# Side-chain changes in a minibinder against a DUF6794 protein

Target sequence: MKQKQWPATIDEAVGVVIATLSEEDKATISAMAESELIGLHMGLGAWIRNNLGLWSGNRSLLESTGAPNADDASMVIVEAVWERLREMVPKVH

Starting binder sequence: SRLNLAPEEQVKVDKMLARIKAIVDELANRYGITSEESKEKLRRLGANFLLNDVAAHGGKVKMTRKAIRAFMRFLRKAVMKERARLKKLGLIQ

Co-folded model of the target and the binder:
Amino acid sequence: MKQKQWPATIDEAVGVVIATLSEEDKATISAMAESELIGLHMGLGAWIRNNLGLWSGNRSLLESTGAPNADDASMVIVEAVWERLREMVPKVH
Amino acid sequence: SRLNLAPEEQVKVDKMLARIKAIVDELANRYGITSEESKEKLRRLGANFLLNDVAAHGGKVKMTRKAIRAFMRFLRKAVMKERARLKKLGLIQ
Repeated sequence: MKQKQWPATIDEAVGVVIATLSEEDKATISAMAESELIGLHMGLGAWIRNNLGLWSGNRSLLESTGAPNADDASMVIVEAVWERLREMVPKVH
Repeated sequence: SRLNLAPEEQVKVDKMLARIKAIVDELANRYGITSEESKEKLRRLGANFLLNDVAAHGGKVKMTRKAIRAFMRFLRKAVMKERARLKKLGLIQ
């Protein structure tokens, strides 16, 4: 029997997403301007909605985001992923 | 007479319009809106939101995280309104 073990909080979800991303994808996302984040709705956002239970009963994660639906919730998580990845990038002089 | 965008801002706007179109089409399909007329109406609403934001920021693409969330709520409401209109007319289930 397969068990669904979804993250219950934003921080857990961010950890799961970052662990899944390739180094190339991490570099791409961390280099994005804030105004470009909407462009992730169809890619990373869709993956989050479909794989972290936002359609299928992960109420804890949904509540953690404060969002009323999966579309808004996934964007909160995308934003948090972006912020975390930017914190991980070394400064360049 | 006023909304002459700098070339680099026009490139950003064109990219964002393409992303908006993709989001509109996905949301419309998800809610059973298959009519090209309805999709085009929704695409224009989404495009107008972006262009109004650019105009309000002196011809700069500023789509902050707050504005992205407002855009997604606006678009979702527009899709649900169009769905309700089509259901009342008997054109979808």

## The site

The target is a DUF6794 domain-containing protein from Candidatus Accumulibacter, possibly just one domain of it, and the binder is a 93-residue minibinder. All structures and binding effects here come from predictions of the complex, with nothing measured.

The site is mostly helical. One stretch of the target, Glu34 to Met42, presents Ser35, Ile38, Gly39 and His41. Another, Asp71 to Glu83, mixes acidic residues with Met75 and Trp82. Target Arg49 and Trp55 also belong to the site.

The starting binder meets this surface with helix 1 (Arg19, Ile23, Glu26, Arg30), a loop (Met63) and helix 3 (Arg65, Ile68, Arg69, Phe71, Met72, Arg76). Each step changes the binder and is compared with the running best, initially the starting design.

## Around target His41, Met42 and Glu34

Step 1 makes Ile23Gln, which comes out behind in the prediction. Binder Ile23, on helix 1, rests against target Ile38, His41 and Met42, whereas the glutamine variant has no reliable placement on the target. A polar amide probably gives up water among these largely nonpolar neighbours and gets too little in return.

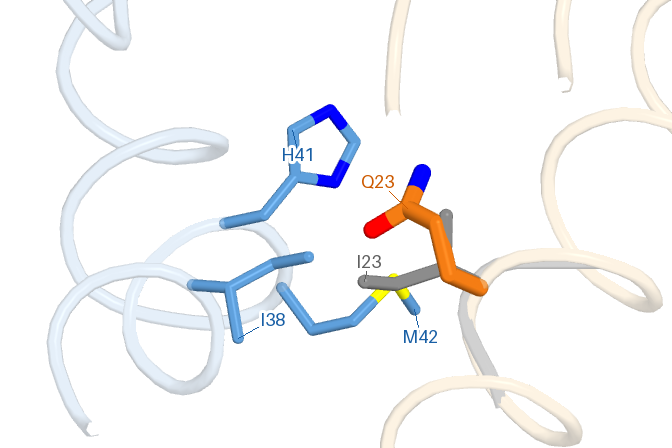
Ile23Gln laid onto the earlier design's pose, with the old side chain in gray, the new one in orange, and target Ile38, His41 and Met42 in blue. These views use one predicted model apiece and draw its polar contacts as dashes; the text counts only contacts that most of the models share.

In step 2, Ile23Trp reduces predicted binding. Isoleucine's fit against the same target residues again gives way to an uncertain pose. Tryptophan is largely hydrophobic but much bigger, which suggests that size matters here as well as polarity. Ile23 stays.

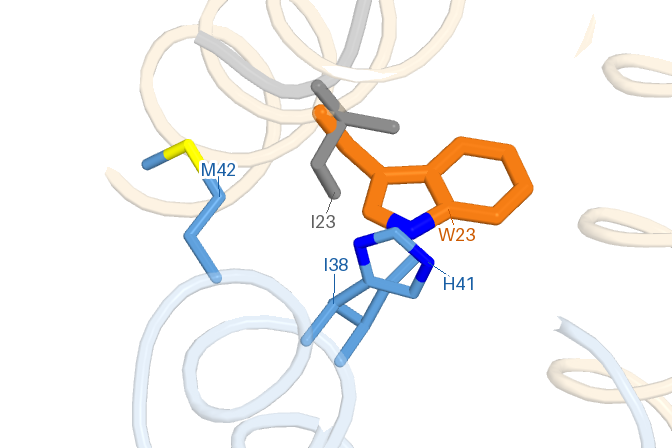
Ile23Trp beside target Ile38, His41 and Met42.

Thr64Asn, step 3, falls behind in the prediction and is dropped. Binder Thr64 sits in the loop and only grazes target Glu34, yet with asparagine the complex cannot be modelled with confidence. So light a contact does not explain the result.

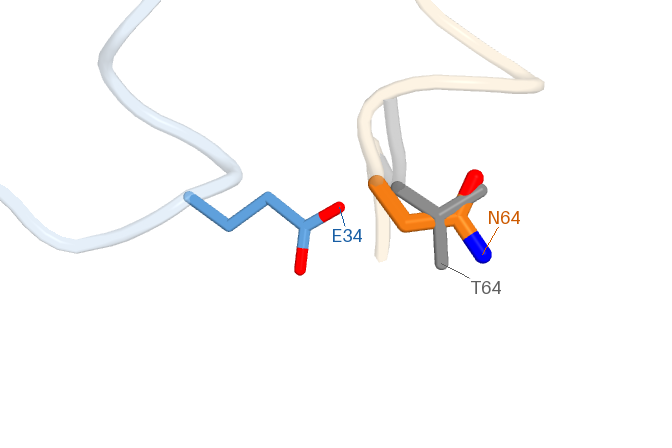
Thr64Asn near target Glu34.

Step 4 makes Met72Phe, and predicted binding is improved. On binder helix 3, methionine leans on target His41 alone, while phenylalanine also reaches target Ile38 and Met75. The broad, rigid ring appears to fill the space between the two stretches of the site better than a flexible chain does. This variant becomes the running best.

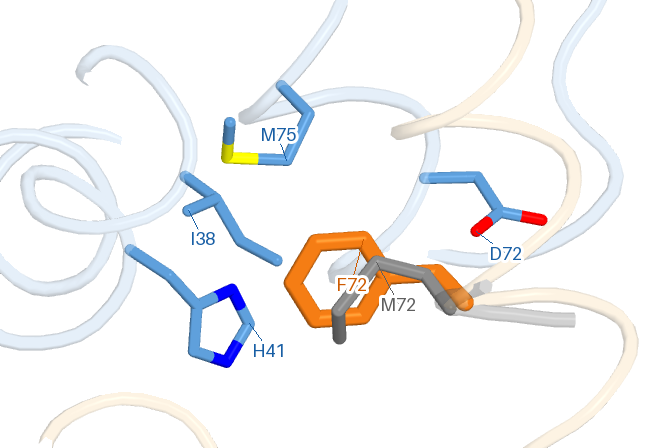
Met72Phe among target Ile38, His41, Asp72 and Met75.

With Glu26Leu in step 5, predicted binding is greatly reduced. Binder Glu26 lies against target Met42, a seemingly good partner for leucine, but the variant finds no dependable pose. One possibility is that the glutamate's charge helps offset nearby target Arg49, which a hydrocarbon cannot do. Glu26 is retained.

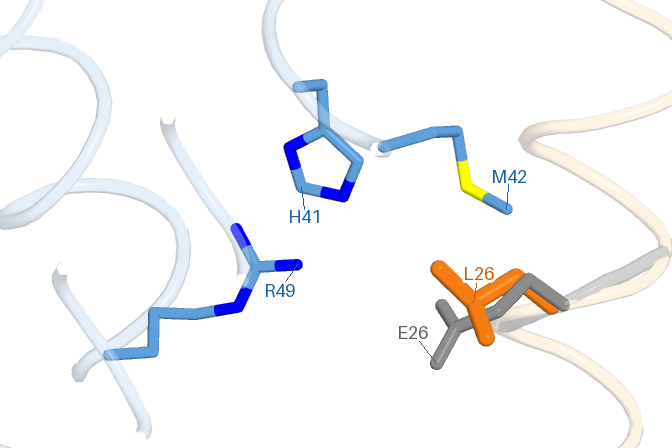
Glu26Leu laid onto the earlier design's pose, with target His41, Met42 and Arg49.

## From target Ser35 and Ile38 across to Asp71

Step 6, Lys62Trp/Phe71Trp, comes out far behind in the prediction. Beforehand, binder Lys62 in the loop just brushes target Ser35, and Phe71 on helix 3 sits against target Ile38. Afterwards the binder's placement is uncertain. Crowding by the large indole rings is plausible, but neither change can be singled out, and both are discarded.

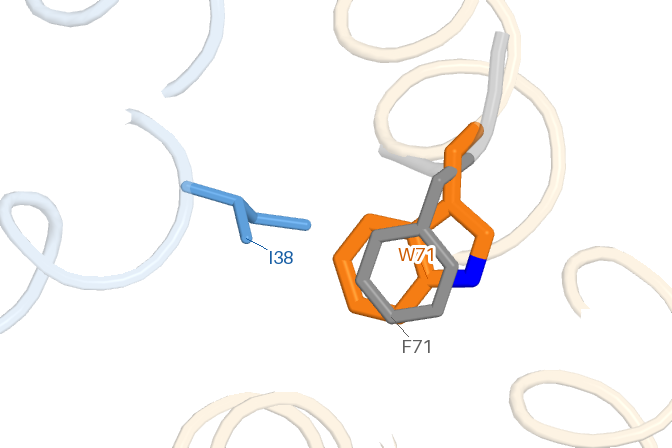
Phe71Trp next to target Ile38.

Met63Phe, step 7, leaves predicted binding essentially unchanged. The loop methionine touches target Ser35, and phenylalanine keeps that contact while adding target Ile38. The wider contact brings no clear benefit in this background, so the running best keeps Met63.

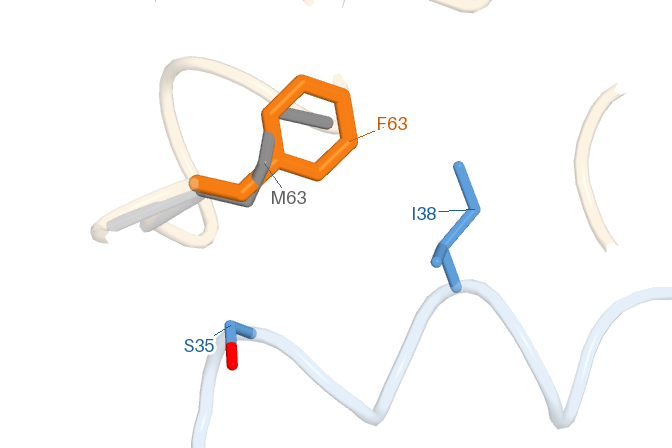
Met63Phe with target Ser35 and Ile38.

In step 8, Leu27Lys comes out ahead in the prediction and is carried forward. Leucine on helix 1 hardly reaches target Asp71. Lysine forms a salt bridge with it, hydrogen-bonds to target His41 and lies against both. These polar partners seem to outweigh the like charge of target Arg49 close by. Elsewhere, binder Arg30 loses its own bridge to target Asp71 and its closeness to target Arg49, while binder Met16 settles against target Ile38.

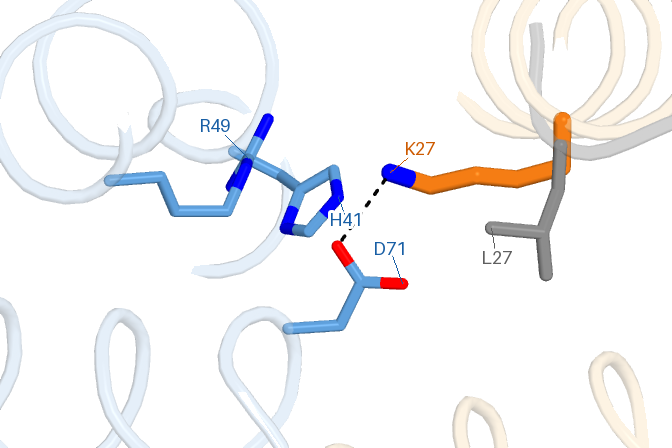
Leu27Lys among target His41, Arg49 and Asp71.

Step 9 makes Met16Ile, and the prediction is about level. This helix 1 position trades contact with target Ile38 for target Ser35, and binder Lys15 gains a salt bridge to target Glu36. The gains and the loss may roughly cancel, and the running best stays as it is.

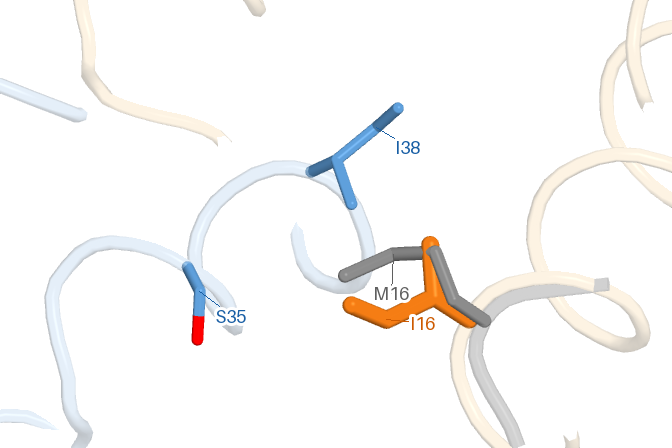
Met16Ile beside target Ser35 and Ile38.

Arg19Ile, step 10, improves predicted binding. Arginine on helix 1 lies over target Gly39, whereas isoleucine covers both Gly39 and the neighbouring Ile38. Glycine has no side chain and leaves a shallow patch on the target helix, which probably suits a compact hydrophobic group better than a long charged one. Binder Met16 eases away from target Ile38. Ile19 joins the running best.

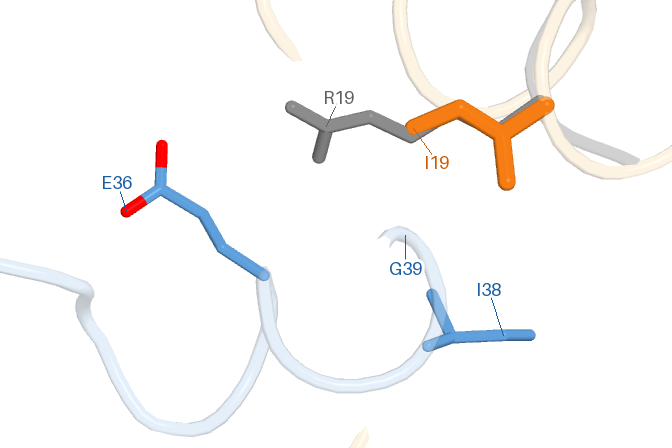
Arg19Ile with target Glu36, Ile38 and Gly39.

Step 11 combines Met16Ile/Met63Phe, and the pair comes out ahead in the prediction. Binder Met16, by now only skimming target Ser35 and Ile38, becomes an isoleucine seated against Ser35. Binder Phe63 again extends the loop's contact from target Ser35 to Ile38. Each change is neutral alone in an earlier background, so the gain may depend on their pairing, on binder Ile19, or on both. The two are kept.

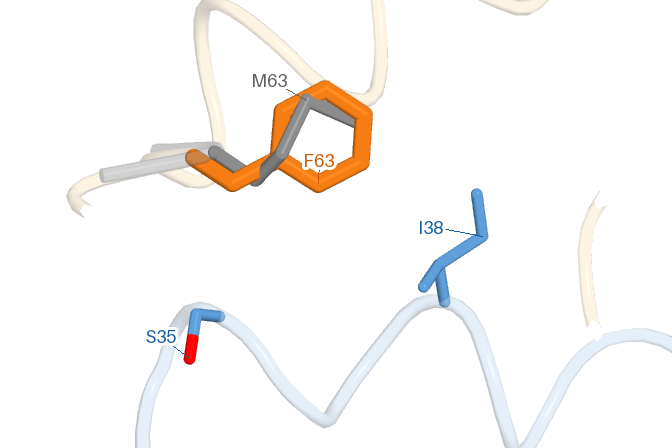
Met63Phe next to target Ser35 and Ile38.

## Helix 3 and the margins of the interface

With Arg69Met in step 12, predicted binding is much the same. Arginine's salt bridge to target Glu79 is replaced by methionine resting against target Asp72. That bridge therefore looks dispensable, at least when another contact takes its place. The running best keeps Arg69.

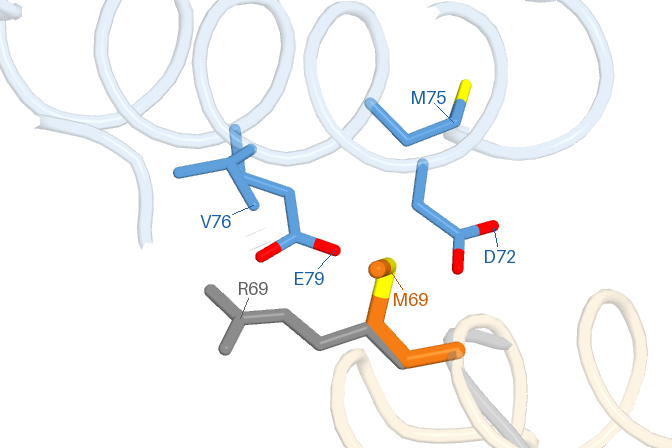
Arg69Met among target Asp72, Met75, Val76 and Glu79.

Step 13, Phe72Ala, sharply reduces predicted binding. The ring's contacts with target Ile38, His41 and Met75 vanish, and the remaining methyl group scarcely meets target Asp72. Binder Lys27 also stops pressing against target His41 and moves away from target Arg49. The likely cause is a gap in the middle of the interface that unsettles its neighbours too. Phe72 stays.

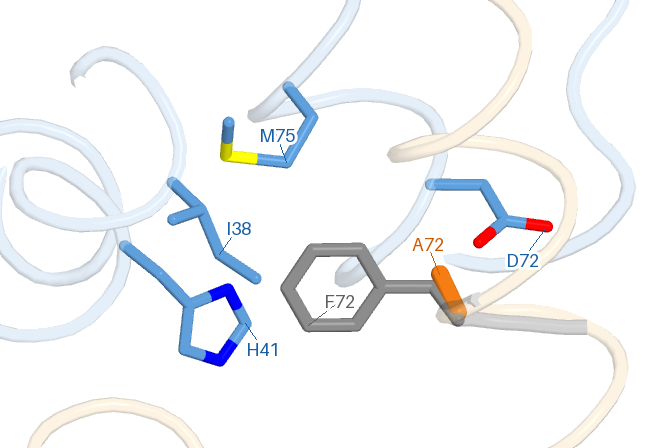
Phe72Ala with target Ile38, His41, Asp72 and Met75.

In step 14, Ala22Met/Thr64Arg comes out behind in the prediction. Binder position 22 makes only glancing contact with target Met42 as either residue. Binder Arg64 gains a firmer contact with target Glu34, but binder Phe63 loses target Ser35, and binder Arg65 loses target Leu37 and Trp82. These losses flank position 64 and suggest a disturbed loop, although the two changes cannot be separated. Neither is kept.

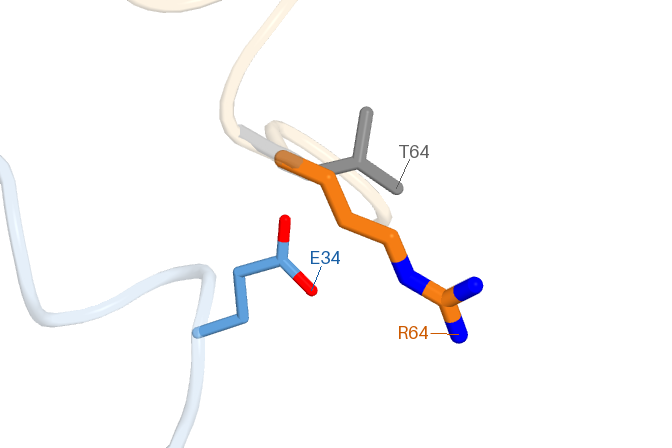
Thr64Arg beside target Glu34.

Lys41Arg, step 15, leaves predicted binding about where it is. Binder position 41 lies on helix 2 and makes no consistent contact with the target as lysine or as arginine. A swap that preserves charge away from the interface would be expected to do little, and it is not carried forward.

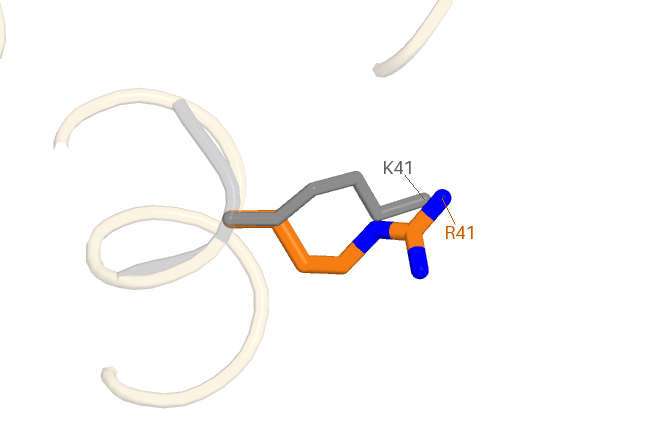
Lys41Arg on the binder, with no target residue near enough to draw.

## The contact faces of helices 1 and 3

Step 16 makes Ile23Leu/Glu26Ala, which falls far behind in the prediction. Leucine touches target Ile38, His41 and Met42 as isoleucine does, while alanine keeps little of glutamate's contact with target Met42. Binder Lys27 loses its hydrogen bond and packing with target His41 and is no longer near target Arg49.

Together with step 5, this hints that Glu26 supports this corner of the interface, perhaps through both reach and charge. Leucine's different branching could also contribute, since neither change is tested alone. Both are dropped.

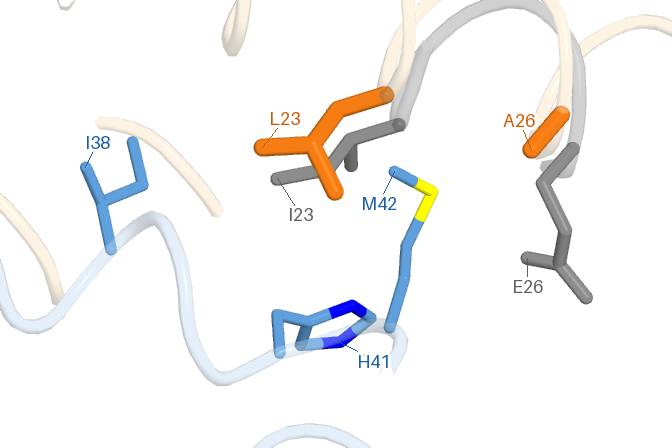
Ile23Leu/Glu26Ala with target Ile38, His41 and Met42.

With Arg65Lys in step 17, predicted binding is practically unchanged. Binder Arg65 lies against target Glu34, Leu37, Glu79 and Trp82, with salt bridges to target Glu34 and Glu83 and a backbone hydrogen bond to Glu34. Lysine keeps the hydrogen bond, the packing with target Glu34 and Glu79, and the bridge to Glu83. A long positive side chain of either kind seems sufficient for this acidic patch. Arg65 remains.

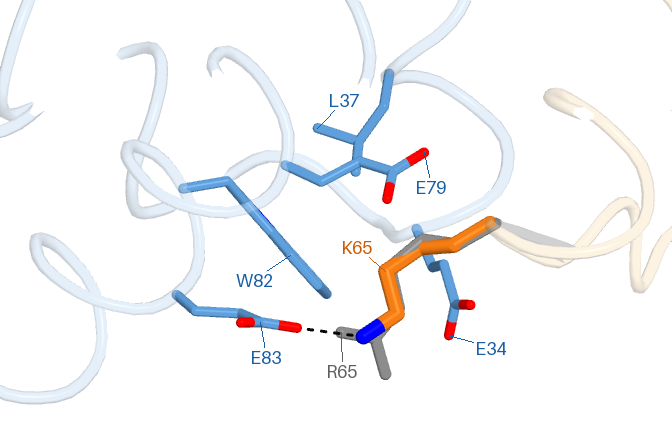
Arg65Lys among target Glu34, Leu37, Glu79, Trp82 and Glu83.

Step 18 makes Phe72Thr, and predicted binding is greatly reduced. Threonine gives up the ring's contacts with target Ile38, His41 and Met75 for a hydrogen bond to target Asp72. Binder Lys27 also gains packing against target Asp71, and binder Arg76 against target Asn69. As with alanine, the missing hydrophobic bulk is the probable cause, and the new contacts do not make up for it. The running best keeps Phe72.

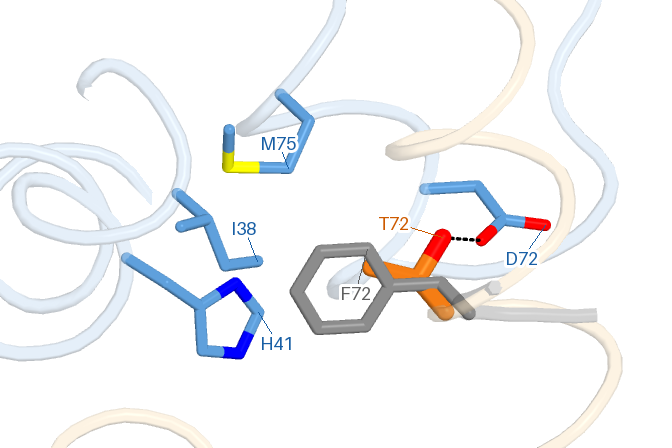
Phe72Thr beside target Ile38, His41, Asp72 and Met75.

## The whole interface

The overall best is the design from step 11. It carries Met16Ile/Arg19Ile/Leu27Lys/Met63Phe/Met72Phe, has a confidently modelled interface, and comes out far ahead of the start in the prediction.

Final binder sequence: SRLNLAPEEQVKVDKILAIIKAIVDEKANRYGITSEESKEKLRRLGANFLLNDVAAHGGKVKFTRKAIRAFFRFLRKAVMKERARLKKLGLIQ

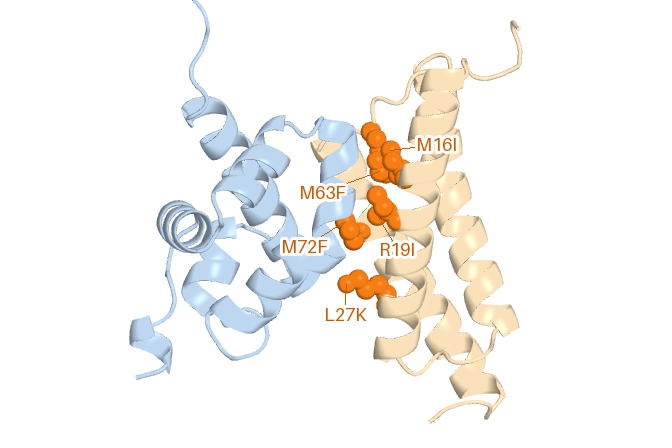
The whole final complex, with the target in pale blue, the binder in pale orange, and side chains that differ from the start as orange spheres.

The predictions favor a closely fitted hydrophobic cluster around target Ile38, extending to His41. Binder position 72 does best with an aromatic ring that also reaches target Met75, and positions 19 and 23 with compact, branched isoleucines. Binder Ile68 and Phe71 complete the cluster, and Ile16 with Phe63, favored as a pair, extend it over target Ser35.

Around that cluster, the predictions favor charged side chains with suitable partners. Lysine at binder position 27 links target His41 and Asp71, and glutamate at 26 is best retained beside it. Position 65 accepts arginine or lysine against the target's acidic patch, while position 69 tolerates exchanging its salt bridge for methionine packing.

They disfavor small residues at binder position 72, glutamine or tryptophan at 23, and the paired tryptophans at 62 and 71. Every variant that replaces binder Glu26 or Thr64 also has reduced predicted binding, though some of these carry a second change. An added contact does not by itself improve the prediction, and is most promising when the packing around target Ile38 and His41 stays intact.